# Designing an antibody against ribosomal protein uL18c

The target is the large ribosomal subunit protein uL18c from Florideophyceae, possibly just one domain: MRNKIKGTSVRPRFYVFRSNKHIYAQIIDDTNNTVLTSSSSISQDIKINYKVKLYGNCKISKVIGCDIANKALKKGITQVVFDRGHKLYHGRIKALAEAAREQGIKF

The starting antibody Fv has these heavy and light chains: VH: EVQLVESGGGLVQPGGSLRLSCAASGFTLDDAYIHWVRQAPGKGLEWVARINLLIGATRYADSVKGRFTISADTSKNTAYLQMNSLRAEDTAVYYCAKIDFFSDYNVMDVWGQGTLVTVSS VL: DIQMTQSPSSLSASVGDRVTITCRASQDLYFFGTNKLAWYQQKPGKAPKLLIYWASNLQSGVPSRFSGSGSGTDFTLTISSLQPEDFATYYCQQYDYLPRTFGQGTKVEIK

Backbone model:
């Protein structure tokens, strides 16, 4: 078994992954193989609801961090295990994670 | 250029209510966090509440949760702190402070001058 | 909640002195390459003014005699040559988690 980060229903996995143009976040209960909530920079509701401006990749990453954390908190999820995937930390992942913490989610 | 001005402080009896205003100029509230921080006479600083104006989300210190409500009116570029069920220990100078949502620093770099709330019988 | 403890509570110093103030957090403030610690200056009757963010980065317009150092749980604010306008109360603040918490303050007085 590899050293994979796993979440539970009580403390789900906060998974972040990115492509060249976009960033994605999911809250995952690995014990039930369920995505509890998600957010991404390609979502139409992100573009409409948050009036996302011309970005730098870090600006949209802050919006995604804020959105996923708010959605998680509304579902009563206050603690998560952070999983940035295989990629090294960079400005986009940092921006997302810091925005999520500012919302009040613990990791 | 960027400025915050608090108003609405005053003398109030225990159990009373008061609404503080934080008027912003030089930036749009829609792109900011607005925090309230208070300081009791001769004491240190205590974080009270925050509103994320991008998404409308609010957070409160445990000491004020259920009694205080932070809000904003973007058409007036003003944030508010509604304080209900006031207690003597709420006596303080109340500051509003700004964090630019998109800045990398995430620190309170602009503060208002403060408004005094005195709760006494 | 993250507890912030400053030392000393007050100090007396002369113009030109080197002043050192310490701040200890109850948990590690390091996250993604930066320490989530700020220092503020407050003069009587005035709002706090930001001096230092990320533990060691000087805010624009703050004199270079101010510096911050430290990492993790232990942090220091240094004033290399105290000036008359530096007599004030200084606060550290963590901003890693809500509630944002401040140290109790350090009053720097003229000797």
């Amino acid at each position: 078994m590899r050293n994979k980060i796993k979440g539970t229903s009580v403390r789900p996995r906060f998974y972040v992954f990115r492509s060249n143009k976009h960033i994605y976040a999911q809250i995952i209960d690995d014990t039930n193989n369920t995505v509890l909530t998600s957010s991404s920079s390609i979502s139409q509701d992100i573009k409409i609801n948050y009036k996302v401006k011309l970005y730098g990749n870090c600006k949209i990453s802050k919006v995604i961090g804020c959105d996923i954390a708010n959605k998680a908190l509304k579902k009563g999820i206050t603690q998560v295990v952070f999983d940035r995937g295989h990629k090294l930390y960079h400005g986009r992942i940092k921006a997302l994670a810091e925005a999520a913490r500012e919302q009040g989610i613990k990791f | 250029e960027v400025q915050l001005v608090e108003s609405g402080g005053g003398l109030v009896q225990p159990g009373g209510s008061l609404r503080l205003s934080c008027a912003a100029s030089g930036f749009t509230l829609d792109d900011a966090y607005i925090h309230w921080v208070r300081q009791a006479p001769g004491k240190g600083l205590e974080w009270v509440a925050r509103i994320n104006l991008l998404i409308g989300a609010t957070r409160y210190a445990d000491s004020v949760k259920g009694r205080f409500t932070i809000s904003a009116d973007t058409s007036k570029n003003t944030a508010y702190l509604q304080m209900n069920s006031l207690r003597a220990e709420d006596t303080a100078v109340y500051y509003c402070a700004k964090i630019d949502f998109f800045s990398d620093y995430n620190v309170m770099d602009v503060w208002g001058q403060g408004t005094l709330v005195t709760v006494s019988s | 909640d993250i507890q912030m403890t400053q030392s000393p509570s007050s100090l007396s110093a002369s113009v030109g002195d080197r002043v050192t103030i310490t701040c200890r957090a109850s948990q590690d403030l390091y996250f993604f390459g930066t320490n989530k610690l700020a220092w503020y200056q407050q003069k009587p009757g005035k709002a706090p003014k930001l001096l230092i963010y990320w533990a060691s980065n000087l805010q624009s317009g703050v004199p270079s005699r101010f510096s911050g150092s430290g990492s993790g749980t232990d942090f220091t604010l240094t004033i290399s040559s105290l000036q008359p306008e530096d007599f004030a109360t200084y606060y550290c603040q963590q901003y890693d988690y809500l509630p944002r918490t401040f140290g109790q303050g350090t009053k720097v007085e003229i000797k």

The site spans a helical stretch from Lys59 to Leu73, another from Glu98 to Gln103, and neighbours including Tyr50, Tyr89, Lys106 and Phe107. Antibody residues are prefixed H: or L: and numbered sequentially along each chain; target residues have no prefix. All structures and outcomes here come from computation, not experiment. Each round is compared with the parent, the best design so far.

## Round 1

H:Asn106 hydrogen-bonds to Glu102, while H:Ala32 and H:Ile99 make no steady contact. What happens with tyrosine in place of H:Asn106, lysine in place of H:Ala32 and methionine in place of H:Ile99?

Result: The design is more likely to bind, by the model, and becomes the parent. H:Tyr106 lies against Glu98 and Glu102 and hydrogen-bonds to Lys62, which also gains a salt bridge with H:Asp104. H:Met99 reaches Glu102; H:Lys32 makes no contact. Bridging the two helices plausibly helps, though the changes share the credit.

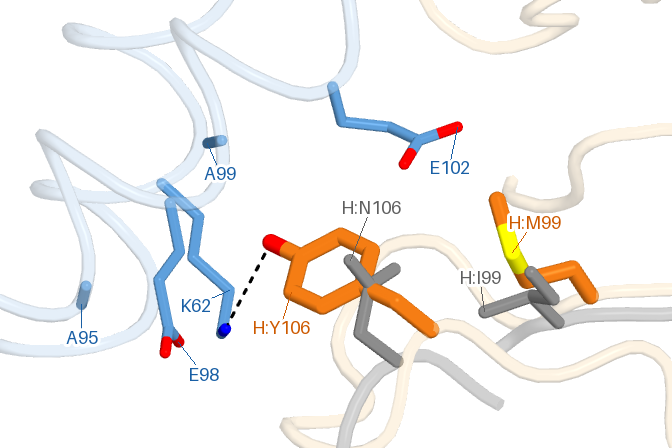
H:Asn106 to tyrosine and H:Ile99 to methionine near Lys62, Glu98 and Glu102, with old side chains gray, new ones orange and target residues blue. In every panel, a dashed line is a polar contact in that particular model; a bond that most other predictions lack is treated as absent in the text.

## Round 2

L:Phe31 touches Ala97, Glu98, Arg101 and Phe107; L:Phe32 touches Phe82, Tyr89, Ile93, Lys94 and Ala97. How do leucine and isoleucine fare in their respective places, with asparagine in place of H:Arg59, which hydrogen-bonds to Gln103's backbone?

Result: The set is predicted to be deleterious. L:Leu31 keeps only Arg101, L:Ile32 only Tyr89, and H:Asn59 just grazes Gln103. The smaller side chains probably cannot cover this broad, partly aromatic patch.

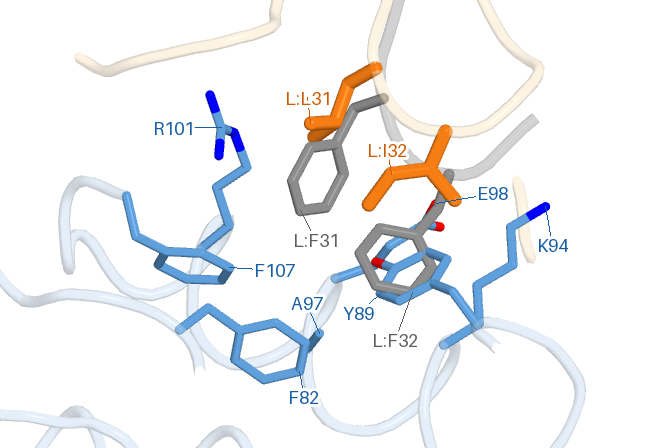
L:Phe31 to leucine and L:Phe32 to isoleucine, with Phe82, Tyr89, Arg101 and Phe107.

## Round 3

H:Tyr33 touches Glu102 and hydrogen-bonds to Gln103, and L:Lys36 forms a salt bridge with Glu98. What about leucine in place of both H:Tyr33 and H:Arg59, the Gln103 backbone partner, plus tyrosine in place of L:Lys36?

Result: By the model, binding is less likely. Both leucines give up their bonds to Gln103, and L:Tyr36 offers Glu98 a hydrogen bond but no charge. Losing several polar links together may be the cost.

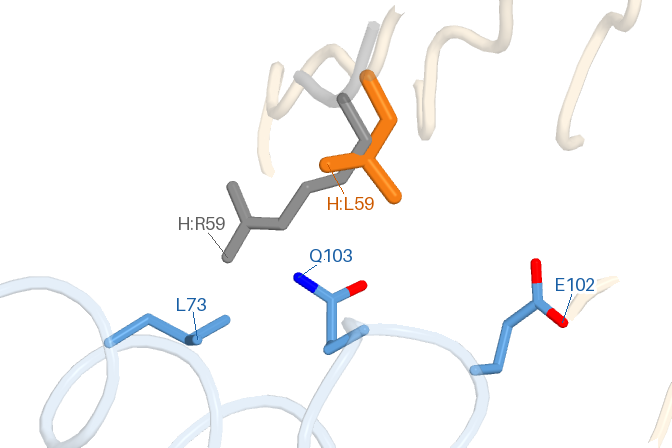
H:Arg59 to leucine, beside Leu73, Glu102 and Gln103.

## Round 4

H:Asp104 and H:Tyr106 both hold Lys62. What follows from glutamine in place of H:Asp104, glutamate in place of H:Tyr106, and leucine in place of L:Phe31 on the Arg101 patch?

Result: The prediction is deleterious. Both links to Lys62 disappear, and L:Leu31 again touches only Arg101. H:Glu106 sits close to Glu98 and Glu102, where like charges probably repel.

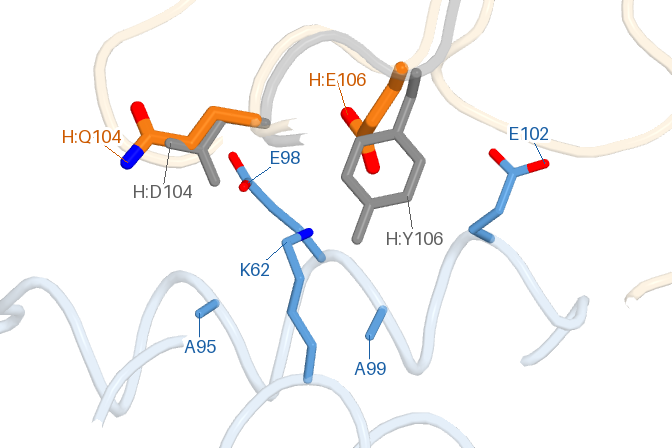
H:Tyr106 to glutamate and H:Asp104 to glutamine, with Lys62, Glu98 and Glu102.

## Round 5

H:Met99, H:Tyr106 and L:Arg100 all contact Glu102, the last through a salt bridge. What if we put isoleucine in place of H:Met99, aspartate in place of H:Tyr106 and glycine in place of L:Arg100?

Result: This design is less likely to bind, by the model. H:Asp106 takes over the Lys62 salt bridge from H:Asp104 but lies near the acidic Glu98. All three contacts with Glu102 vanish, a likely reason for the decline.

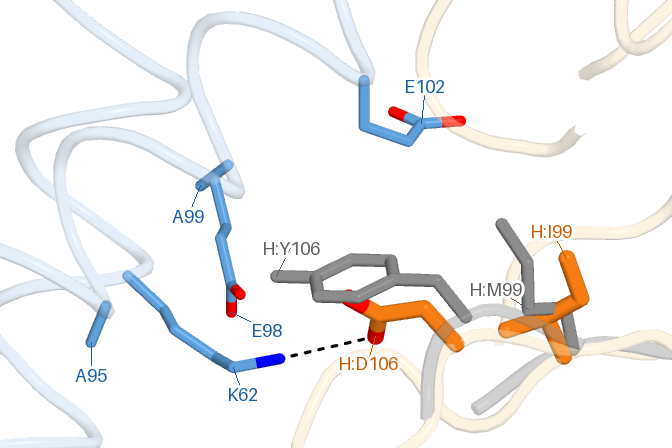
H:Tyr106 to aspartate and H:Met99 to isoleucine, with Lys62, Glu98 and Glu102.

## Round 6

H:Phe102 rests against Lys59 and Val63. What is the effect of valine in its place, with aspartate in place of L:Phe31 on the Arg101 patch and tyrosine in place of L:Arg100, Glu102's charged partner?

Result: The model makes binding far less likely. H:Val102 loses Val63, and L:Tyr100 hardly reaches Glu102. L:Asp31 gains a salt bridge with Arg101, apparently too little to repay two lost phenylalanines and the Glu102 bridge.

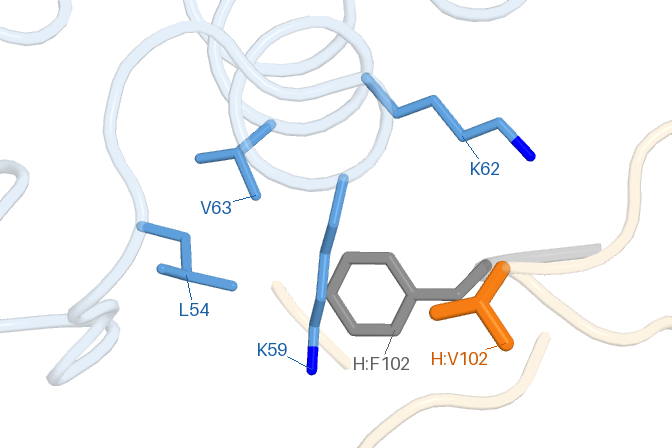
H:Phe102 to valine, with Lys59, Lys62 and Val63.

## Round 7

H:Phe101 contacts Lys62, Val63 and Cys66; L:Tyr30 and L:Asn57 have no steady target partner. Where do isoleucine in place of H:Phe101, asparagine in place of L:Tyr30 and serine in place of L:Asn57 take us?

Result: The trio is predicted to be beneficial and is carried forward. H:Ile101 only brushes the target, and the other two remain out of contact. H:Phe102 gains Lys62, H:Arg50 bonds to Gln103's backbone, and L:Phe31 trades Ala97 and Glu98 for Tyr89. The contacts do not clearly explain the gain.

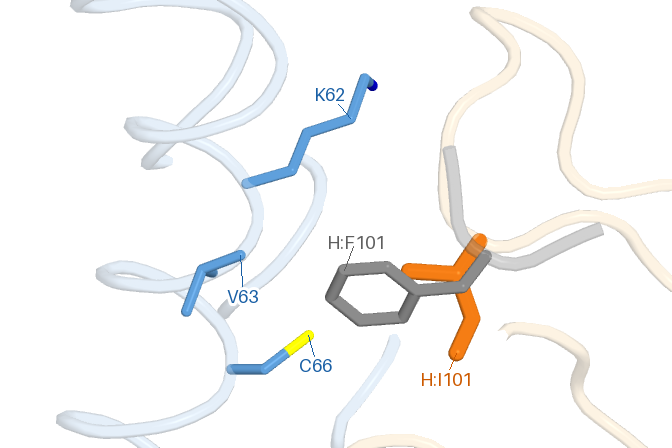
H:Phe101 to isoleucine, beside Lys62, Val63 and Cys66.

## Round 8

H:Phe102 now covers Lys59, Lys62 and Val63, H:Met99 touches Glu102, and H:Ala57 skims Asn70 and Gln103. How does the design respond to glutamate in place of H:Phe102 and serine in place of the other two?

Result: A strongly deleterious effect is predicted. H:Glu102 forms a salt bridge with Lys59 and H:Ser57 bonds to Gln103, but the changed residues release Val63 and Glu102. Nonpolar cover seems worth more here than an added charge pair.

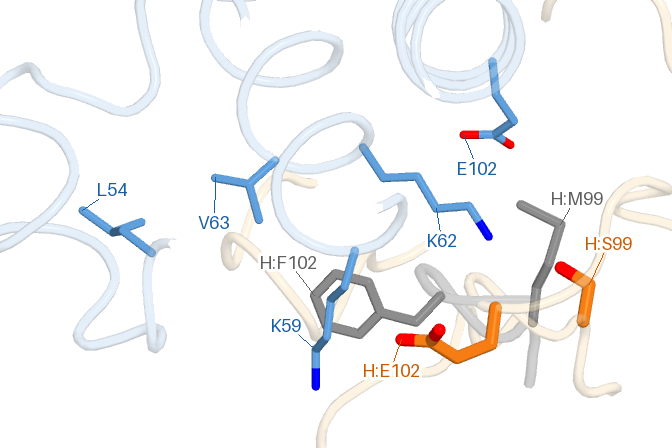
H:Phe102 to glutamate and H:Met99 to serine, with Lys59, Lys62, Val63 and Glu102.

## Round 9

L:Phe31 touches Tyr89, Arg101 and Phe107, H:Asp104 pairs with Lys62, and H:Arg59 bonds to Gln103's backbone. What comes of tyrosine in place of L:Phe31, glutamate in place of H:Asp104 and leucine in place of H:Arg59?

Result: The changes are predicted to be neutral, so the parent stays. L:Tyr31 keeps all three partners, suggesting that either ring serves. The salt bridge and backbone bond both go, so neither looks essential.

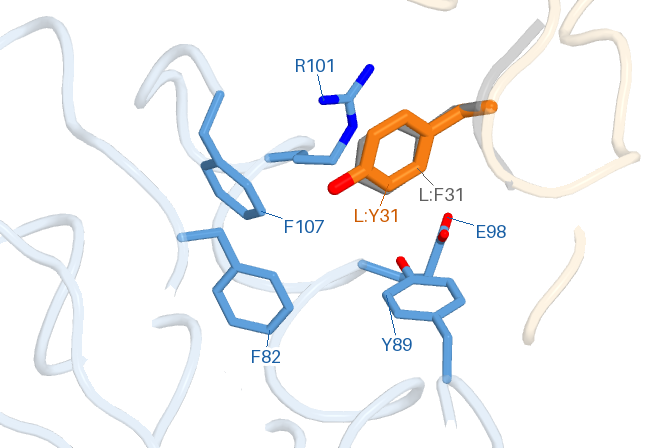
L:Phe31 to tyrosine, among Tyr89, Arg101 and Phe107.

## Round 10

H:Arg50 holds Glu102 and the Gln103 backbone, which H:Arg59 also binds; L:Tyr97 contacts Arg101, Lys106 and Phe107. What about threonine in place of H:Arg50, leucine in place of H:Arg59 and tryptophan in place of L:Tyr97?

Result: By the model, binding is about as likely as before, and the parent is kept. Both arginines' bonds are lost, and L:Trp97 retains only Lys106. New contacts from L:Asp96 to Arg101 and L:Leu98 to Gly104 may compensate.

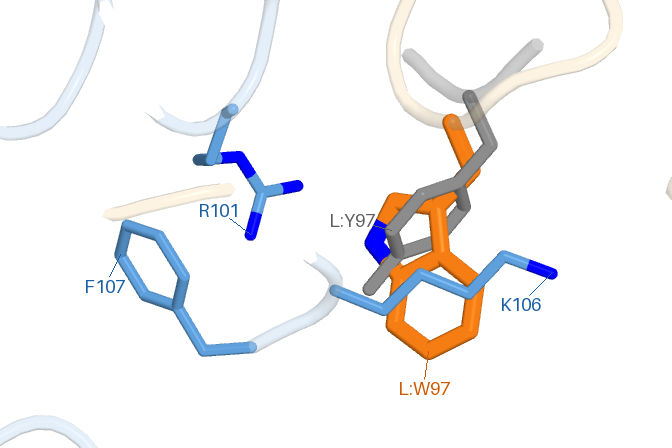
L:Tyr97 to tryptophan, with Arg101, Lys106 and Phe107.

## Round 11

L:Asp96 forms a salt bridge with Arg101, while H:Leu29 and H:Tyr105 make no steady contact. What happens with tyrosine in place of L:Asp96, phenylalanine in place of H:Leu29 and lysine in place of H:Tyr105?

Result: Binding becomes more likely, by the model, giving a new parent. L:Tyr96 lies against Arg101 and makes a backbone hydrogen bond with it, while L:Tyr97 releases Arg101 and Phe107. A ring may suit arginine's flat, charged end, although the heavy-chain changes, still out of contact, could contribute indirectly.

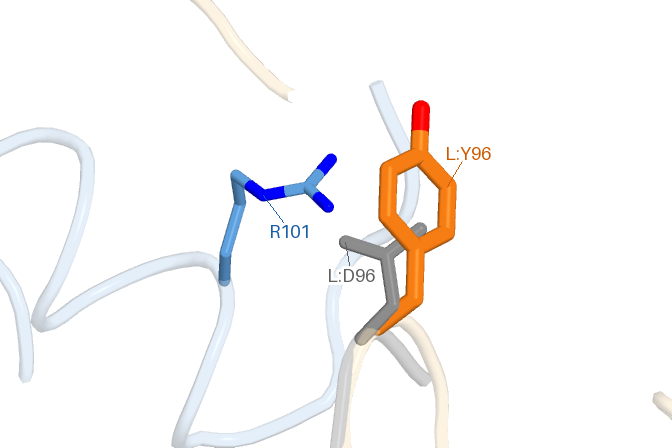
L:Asp96 to tyrosine, beside Arg101.

## Round 12

H:Ile55 touches Tyr50, Cys66 and Asn70, H:Tyr33 contacts Glu102 and Gln103, and L:Tyr97 rests on Lys106. How do phenylalanine in place of both heavy-chain residues and tryptophan in place of L:Tyr97 fare?

Result: The prediction is neutral, leaving the parent unchanged. H:Phe55 exchanges Asn70 for Val63 and Asp67, and L:Trp97 spreads to Arg101, Gly104 and Ile105. H:Phe33 keeps Glu102 but cannot hydrogen-bond to Gln103. Gains and losses may cancel.

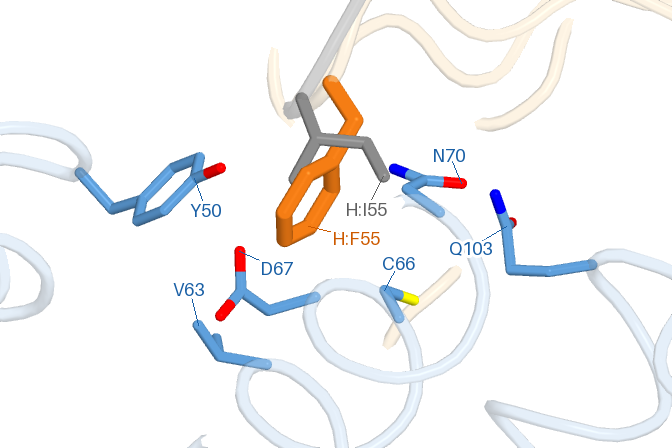
H:Ile55 to phenylalanine, with Tyr50, Val63, Cys66, Asp67 and Asn70.

## Round 13

H:Phe102 and H:Tyr106 both meet Lys62, and L:Tyr97 touches Lys106. What if we try leucine in place of H:Phe102, phenylalanine in place of H:Tyr106 and valine in place of L:Tyr97?

Result: The combination is predicted to be deleterious. H:Leu102 trades Val63 for Tyr55, and L:Val97 loses contact. H:Phe106 still covers both glutamates but has no hydroxyl for Lys62. Any of these losses could matter.

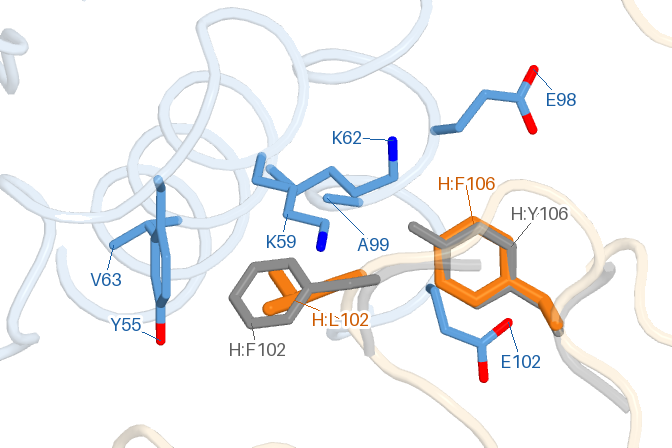
H:Phe102 to leucine and H:Tyr106 to phenylalanine, with Tyr55, Lys62, Val63, Glu98 and Glu102.

## Round 14

H:Asp104 and H:Tyr106 bond to Lys62, and L:Tyr96 lies against Arg101. What follows from proline in place of H:Asp104, isoleucine in place of H:Tyr106 and arginine in place of L:Tyr96?

Result: This design is much less likely to bind, by the model. Both bonds to Lys62 go, as do those from H:Arg50 and H:Arg59 to Gln103. L:Arg96 keeps the backbone bond but brings positive charge beside Arg101, which probably repels it.

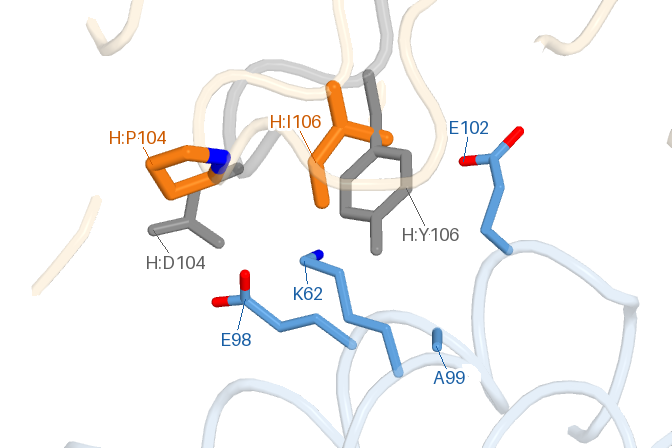
H:Tyr106 to isoleucine and H:Asp104 to proline, with Lys62, Glu98 and Glu102.

## Round 15

H:Asp104 pairs with Lys62, L:Lys36 pairs with Glu98, and L:Phe31 touches Tyr89, Arg101 and Phe107. What about lysine in place of H:Asp104, phenylalanine in place of L:Lys36 and proline in place of L:Phe31?

Result: The model predicts a deleterious effect. Both salt bridges disappear and L:Pro31 loses contact. L:Phe32 picks up Arg101 and Phe107, but one ring seemingly cannot do the work of two.

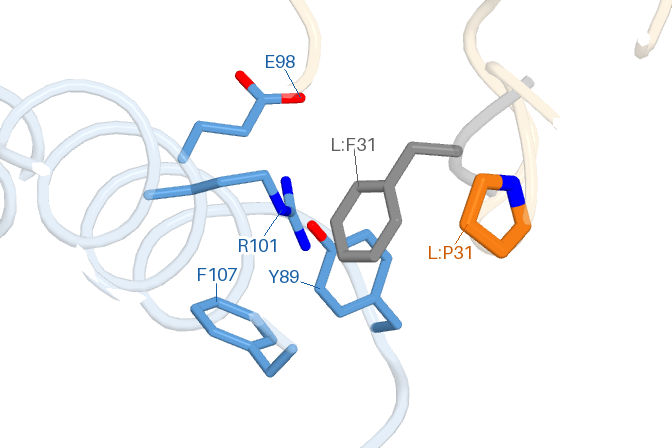
L:Phe31 to proline, with Tyr89, Glu98, Arg101 and Phe107.

## Round 16

H:Ala57 skims Asn70 and Gln103, H:Ile101 brushes Lys62 and Cys66, and H:Phe102 covers Lys59, Lys62 and Val63. Where do glutamine in place of H:Ala57, lysine in place of H:Ile101 and glutamate in place of H:Phe102 lead?

Result: Binding is less likely, by the model. H:Gln57 bonds to Gln103's backbone, but H:Arg50 lets go of it. H:Lys101 scarcely meets Lys62, and H:Glu102 has no steady contact, again suggesting that this surface prefers the ring.

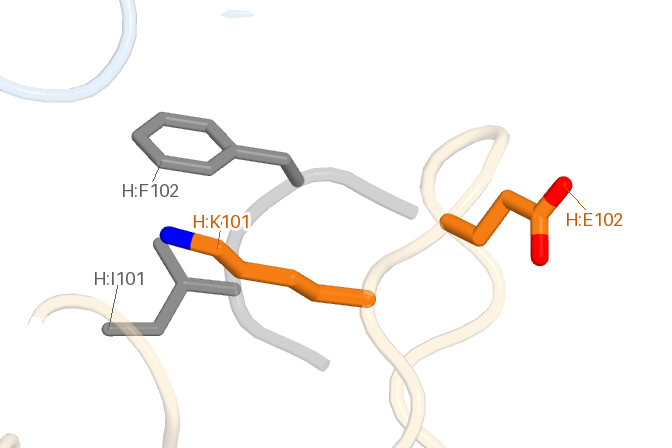
H:Phe102 to glutamate and H:Ile101 to lysine, with the old binder laid onto the new pose and no target residue near enough to draw.

## What this target wants

The best design combines the changes from rounds 1, 7 and 11 and is far more likely to bind than the start, by the model: VH: EVQLVESGGGLVQPGGSLRLSCAASGFTFDDKYIHWVRQAPGKGLEWVARINLLIGATRYADSVKGRFTISADTSKNTAYLQMNSLRAEDTAVYYCAKMDIFSDKYVMDVWGQGTLVTVSS VL: DIQMTQSPSSLSASVGDRVTITCRASQDLNFFGTNKLAWYQQKPGKAPKLLIYWASSLQSGVPSRFSGSGSGTDFTLTISSLQPEDFATYYCQQYYYLPRTFGQGTKVEIK

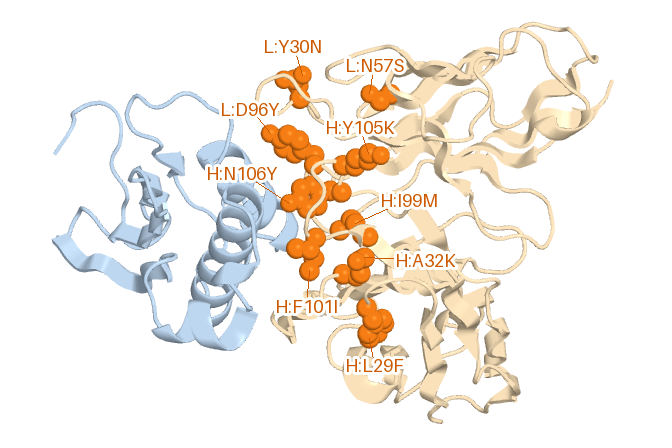
The final complex, target pale blue and antibody pale orange, with side chains that differ from the start as orange spheres.

Because changes always came in groups, preferences at single positions are inferences. The predictions favor aromatic side chains: tyrosine at H:106 bridging Lys62, Glu98 and Glu102; phenylalanine at H:102 over Lys59, Lys62 and Val63; phenylalanine or tyrosine at L:31, with L:Phe32 beside it at Tyr89; and tyrosine at L:96 against Arg101. They also favor keeping H:Met99 at Glu102, and the positive L:Lys36 and L:Arg100 opposite Glu98 and Glu102.

H:33 and L:97 appear to accept other rings, H:55 takes isoleucine or phenylalanine, and H:104 tolerates either acid. H:Arg50 and H:Arg59 look replaceable, and H:101 needs no ring.

The predictions argue against acids at H:106, positive charge at L:96, and trading the rings at H:102 or L:31 for smaller or charged side chains, even when a new salt bridge forms.